# Substitutions in a minibinder against the maintenance system killer protein

A tryptophan on a β-strand was the most distinctive residue of this site on the maintenance system killer protein. Its indole ring offers both a broad nonpolar face and a hydrogen-bond donor. All structures and binding changes described here came from computation, and none was checked by experiment.

Target sequence: MKRAAFHINEVLKMMDKAKDDHATIRLRAWTTDGRTVNYDGWLVSGGSWRGGFHRLMHPATGEVHTLPDVFIYEFLGLPVYL

Starting minibinder, 67 residues: GPSFSEEELREMRRILARQLRSLARVAPPDLREEILRFRREVEEGKAEPPEVMRFILEEYSRVRRAQ

This is the structural model for those sequences.
Amino acid sequence: MKRAAFHINEVLKMMDKAKDDHATIRLRAWTTDGRTVNYDGWLVSGGSWRGGFHRLMHPATGEVHTLPDVFIYEFLGLPVYL
Amino acid sequence: GPSFSEEELREMRRILARQLRSLARVAPPDLREEILRFRREVEEGKAEPPEVMRFILEEYSRVRRAQ
Repeated sequence: MKRAAFHINEVLKMMDKAKDDHATIRLRAWTTDGRTVNYDGWLVSGGSWRGGFHRLMHPATGEVHTLPDVFIYEFLGLPVYL
Repeated sequence: GPSFSEEELREMRRILARQLRSLARVAPPDLREEILRFRREVEEGKAEPPEVMRFILEEYSRVRRAQ
């Protein structure tokens, strides 16, 4: 069955599962200055549901980005709604 | 602040208006009215991109606390 979008809470649960499974994710998000970034093939290394953020890590370099959850507007090629 | 092309601004407005509408649907009435007023400013190009990102971050936090 083909879906049209993800609810943000579905995305966050899938990111937490990806962290536990050491699996990569693919998402697009806003930066704080209003540009977009593509996180394709990054790991989920941490986060806080209460804090409203997740941490993504580049598997080859270890570079870590902290990402407000609400900045995620696309996940696995589909829109994210709140 | 950073310079944005017209294409970048149009894409930003489209995506952000969708996100703001989605946020407004789940917000309490007083926050909803505030969010929809800001959505109009974004659609009209009256808000600078960093201002929009700050608004979204702050309002999402407020909506979550109200739930």

In the starting model, the binder's helix 1 ran past target Trp30 and Tyr73 to the terminal Leu82. Helix 3 also touched Trp30 and covered target Pro68, Val70 and Phe71, while the binder's N-terminal loop met target Arg35. Each step was compared with the reference, meaning the best design up to that point, initially the starting sequence.

## Step 1: L23N

L23N was predicted to be strongly affinity-reducing. In helix 1, the binder's Leu23 had rested against target Leu82, whereas the asparagine variant could not be placed reliably on the target. A polar amide is probably a poor partner for that leucine side chain.

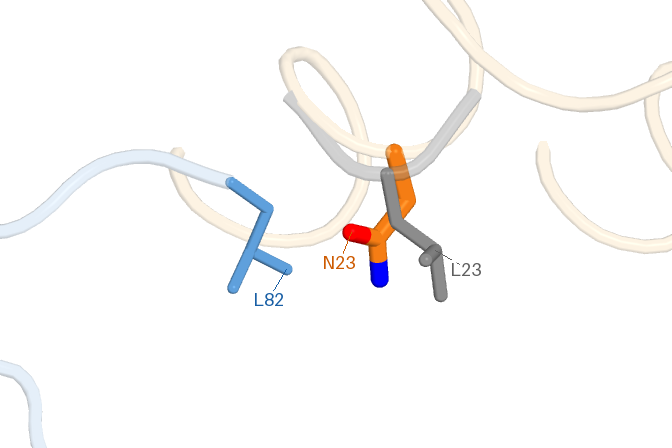
L23N overlaid on the earlier design's pose, with the old side chain in gray, the new one in orange and target Leu82 in blue. Here and below, any dashes link polar atoms that lie close in one sampled model; some don't hold up in repeat predictions, and the text doesn't count them.

## Step 2: L57D

With L57D in place, predicted binding fell sharply. Binder Leu57, in helix 3, had covered target Pro68 and Phe71, and no dependable binding arrangement emerged with aspartate. Burying a carboxylate against these nonpolar rings would likely strip it of water with little in return.

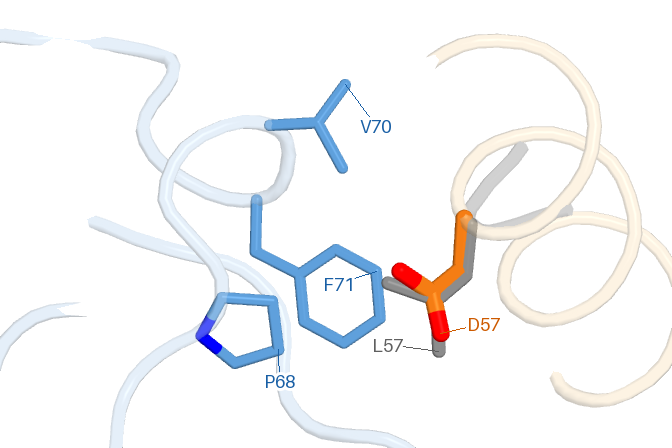
L57D beside target Pro68, Val70 and Phe71.

## Step 3: M53I

Computed binding after M53I remained comparable, so the reference kept methionine. At this helix 3 position, isoleucine preserved the contacts with target Trp30, Gly34 and Phe71 but not Thr32, and binder Pro50 gained one with Gly34. Target Arg35 lost its backbone hydrogen bond with binder Ser3 and its salt bridge with binder Glu8. Either hydrophobic side chain seemed adequate, and the Arg35 links apparently could lapse at little net cost.

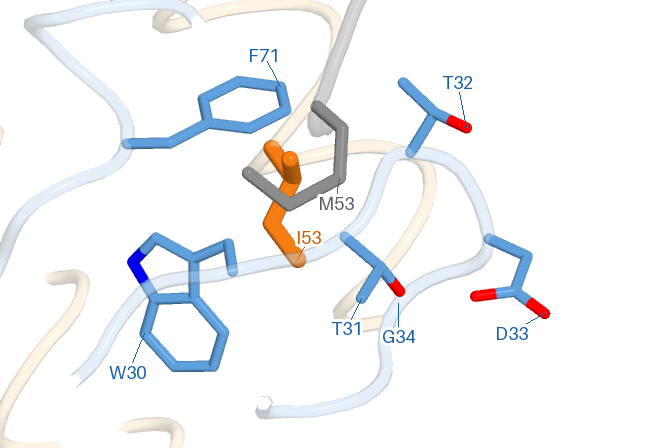
M53I among target Trp30, Thr32, Gly34 and Phe71.

## Step 4: L57H

Were the binder to take on L57H, the predicted result would be a large loss of binding. Histidine still lay against target Pro68 and Phe71, and binder Pro49 gained contact with target Gly34. The Ser3 and Glu8 links to target Arg35 disappeared, as did binder Met53's contact with target Thr32. Since step 3 had tolerated those losses, the likelier cause was a polar, rigid imidazole on a patch suited to leucine.

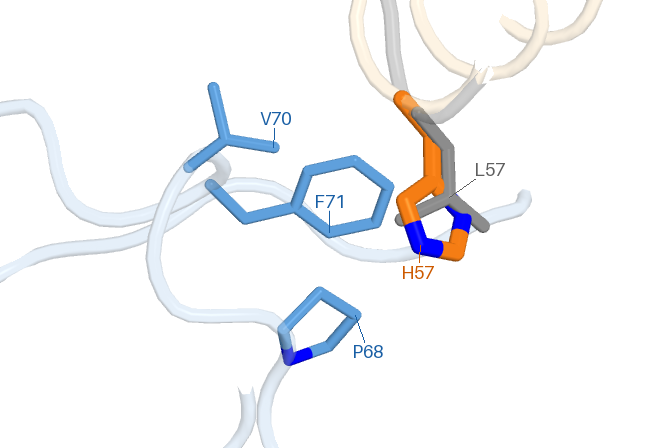
L57H facing target Pro68, Val70 and Phe71.

## Step 5: L23F

The L23F variant was expected to bind less tightly than the reference. Phenylalanine retained the contact with target Leu82, and binder Pro49 and Pro50 settled against target Gly34, while the same Arg35 and Thr32 links were lost as in step 4. The penalty was milder than for asparagine, suggesting that nonpolar character helped here but that leucine's size and shape fitted better.

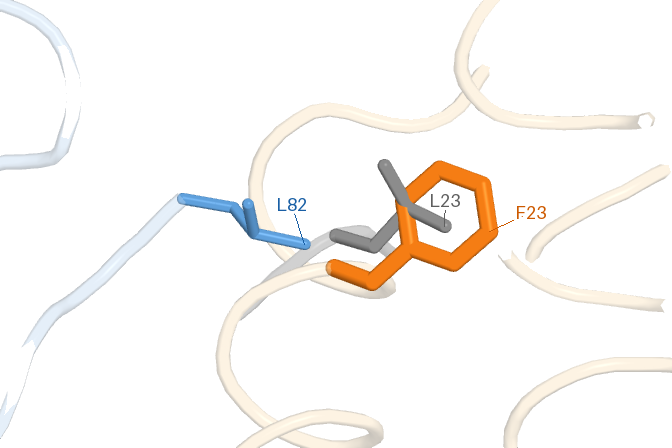
L23F next to target Leu82.

## Step 6: P49A

The prediction classed P49A as strongly affinity-reducing. Binder Pro49, early in helix 3, had only grazed target Asp33 and Gly34. Alanine sat against Gly34, but binder Met53 lost that contact, and binder Ser3 and Glu8 let go of target Arg35. Proline restricts the backbone and often suits a helix's first turn, so it may have served to position helix 3.

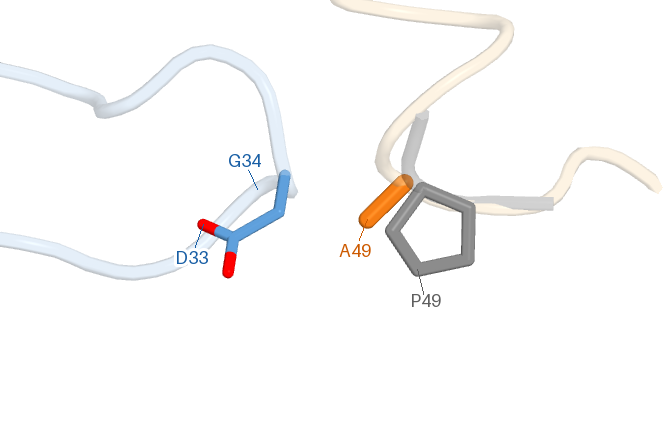
P49A near target Asp33 and Gly34.

## Step 7: L16F

With L16F in place, modelled binding dropped steeply. Both side chains reached target Trp30 from helix 1, but their binder neighbours rearranged. Met12 left Trp30 for target Gly34, and Gln19 exchanged its hydrogen bond to Trp30 for simple packing. The larger ring probably crowded a closely fitted cluster around the indole.

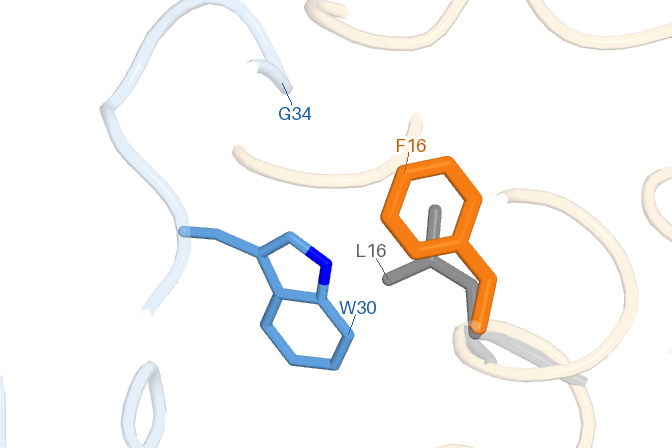
L16F with target Trp30 and Gly34.

## Step 8: E43L

Predicted binding after E43L improved, and this variant became the reference. Neither glutamate nor leucine at this helix 2 position made lasting contact with the target, so the contacts did not explain the gain. An effect on the binder's own fold was one possibility.

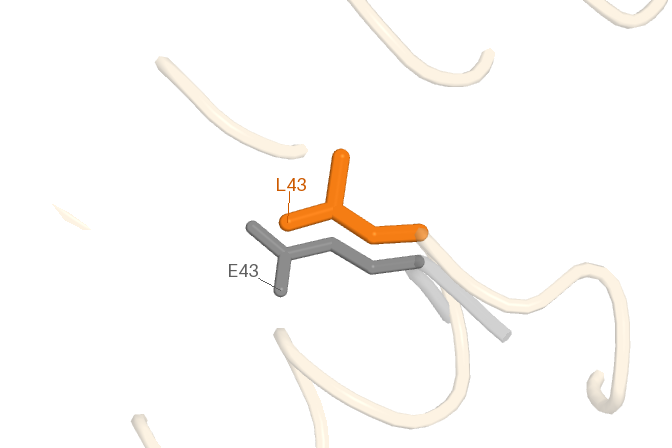
E43L, with no target residue close enough to draw.

## Step 9: L57H

Were the reference, now carrying E43L, to take on L57H, the computed result would again be a large loss of binding. Histidine kept leucine's contact with target Phe71 but not Pro68, while target Gly34 gained binder Pro49 and lost binder Phe4. Together with steps 2 and 4, this suggested that the patch accepted polar side chains poorly.

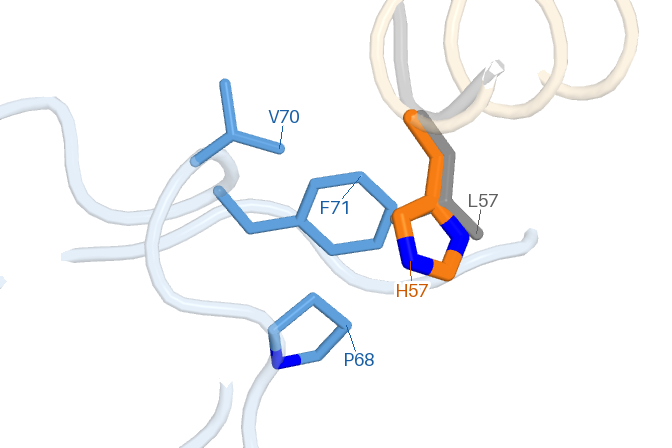
L57H alongside target Pro68, Val70 and Phe71.

## Step 10: Q19W

The Q19W variant was predicted to bind far less tightly than the reference. From helix 1, binder Gln19 had hydrogen-bonded to target Trp30 and the backbone of Val70. Tryptophan kept the backbone bond and added packing against Val70 and Phe71, but gave up the bond to Trp30. Binder Phe4 and Met53 also lost target Gly34, and binder Ser3 lost target Arg35. Extra nonpolar surface apparently could not replace a compact amide that both donates and accepts hydrogen bonds.

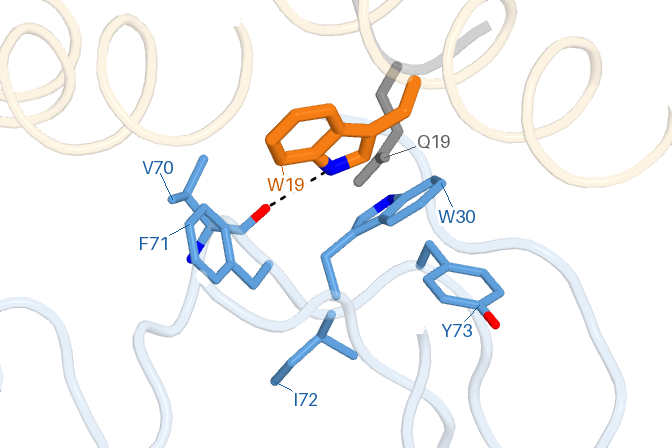
Q19W among target Trp30, Val70, Phe71, Ile72 and Tyr73.

## Step 11: I15F

I15F was computed to be strongly affinity-reducing. Binder Ile15, in helix 1, had spanned target Trp30 and Tyr73, whereas phenylalanine touched only Trp30. Binder Met12 gained target Gly34, but hydrogen bonds from binder Ser22 and Arg64 to the target backbone, at Leu82 and Arg50 respectively, were lost. These distant changes suggested that the bulky ring had shifted the binder's seating.

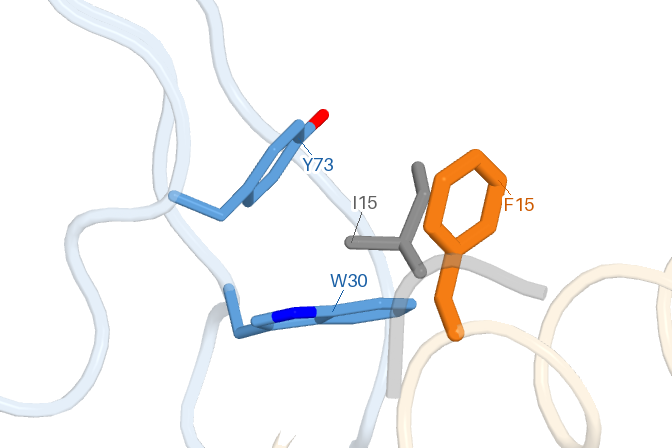
I15F beside target Trp30 and Tyr73.

## Step 12: L23E

With L23E in place, expected binding fell sharply. Leucine had contacted target Leu82, but glutamate, like asparagine, yielded no trustworthy model of the complex. Both polar replacements fared worse than phenylalanine, consistent with a need for a hydrophobic partner there.

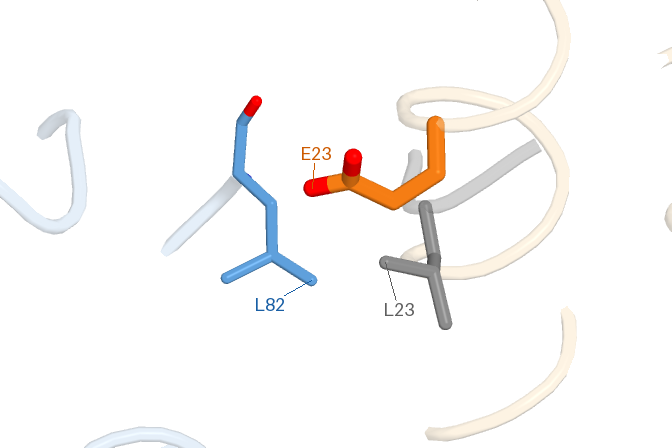
L23E overlaid on the earlier design's pose, with target Leu82.

## Step 13: A47P

Modelled binding after A47P improved, making E43L+A47P the reference. Position 47 lay in the binder loop before helix 3, and neither residue engaged the target consistently. Proline may have stiffened that loop in a useful shape, although the contacts offered no explanation.

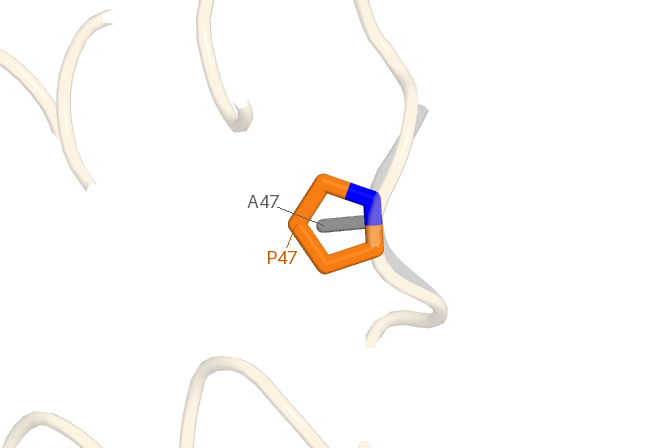
A47P, with no target residue near enough to show.

## Step 14: F4Y

Were the binder to take on F4Y, the prediction would be essentially no change in binding, and the substitution was not kept. In the binder's N-terminal loop, Phe4 had lain against target Gly34 and Arg35. Tyrosine retained only Arg35, and binder Glu8 lost its salt bridge to that residue. As in step 3, this part of the interface appeared forgiving.

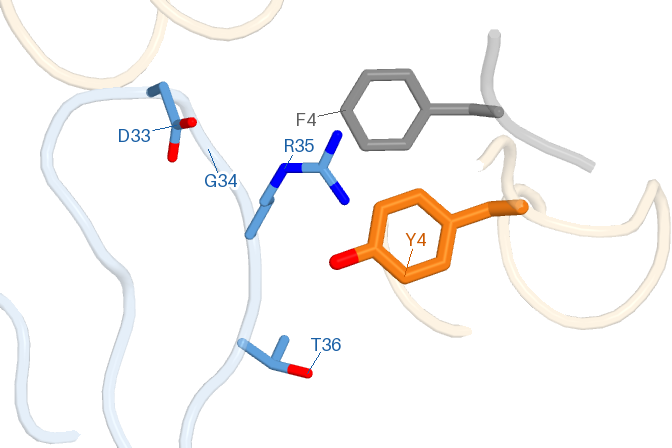
F4Y near target Asp33, Gly34, Arg35 and Thr36.

## Step 15: I56L

The I56L variant was expected to bind more tightly than the reference, and replaced it. Both isomers contacted target Val70 from helix 3, so no new contact accounted for the gain. Leucine branches farther from the backbone and generally favors helices more than isoleucine, which may have improved the fit or steadied the helix.

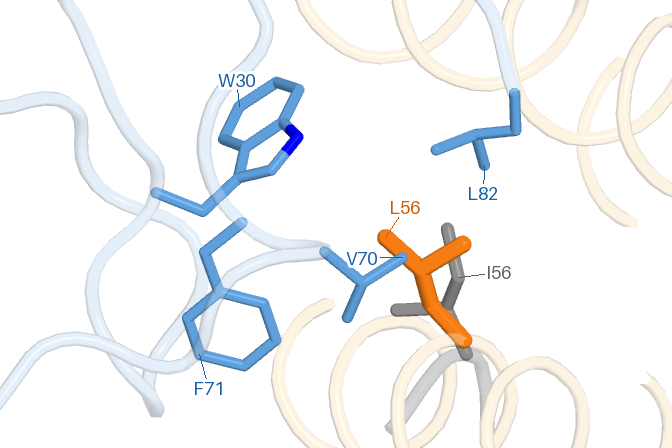
I56L with target Trp30, Val70, Phe71 and Leu82.

## Step 16: R18D

R18D was predicted to be affinity-neutral and was not carried forward. Binder Arg18, in helix 1, had hydrogen-bonded to the backbone of target Tyr73 and leaned on Pro79, while aspartate made no persistent contact. Those interactions perhaps barely repaid the cost of immobilizing a long, flexible side chain.

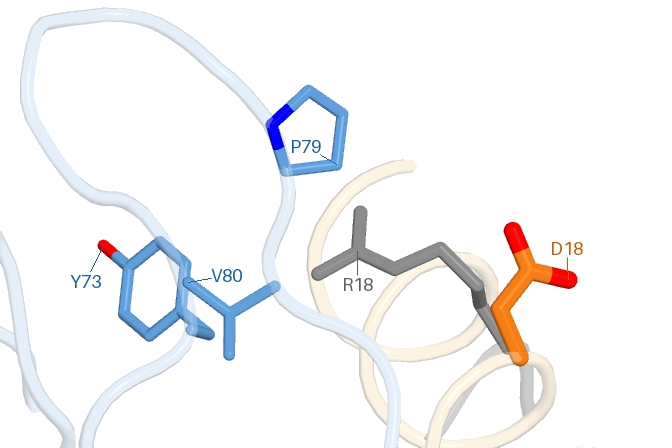
R18D near target Tyr73, Pro79 and Val80.

## What the target wanted from a binder

The best design was E43L+A47P+I56L. It was predicted to bind far better than the start, with a confidently modelled interface.

Final sequence: GPSFSEEELREMRRILARQLRSLARVAPPDLREEILRFRREVLEGKPEPPEVMRFLLEEYSRVRRAQ

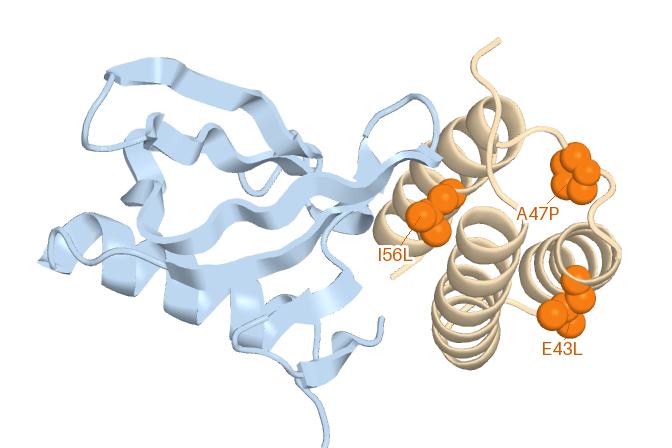
The final complex, with the target in pale blue, the binder in pale orange and the E43L+A47P+I56L side chains as orange spheres.

The predictions favored medium-sized hydrophobic side chains at the heart of the interface. Binder Met12, Ile15, Leu16 and Met53 surrounded target Trp30, with isoleucine also acceptable at 53. Binder leucines at 23, 56 and 57 met target Leu82, Val70 and Pro68, respectively. Among these nonpolar contacts, binder Gln19 supplied hydrogen bonds to Trp30 and the Val70 backbone. The binder's Leu43, Pro47 and Pro49 were also favored, possibly as structural support, while positions 4 and 18 tolerated the replacements tried.

The predictions argued against polar or charged residues at binder positions 23 and 57, against exchanging Pro49 for alanine, and against bulky aromatic rings at 15, 16, 19 and 23.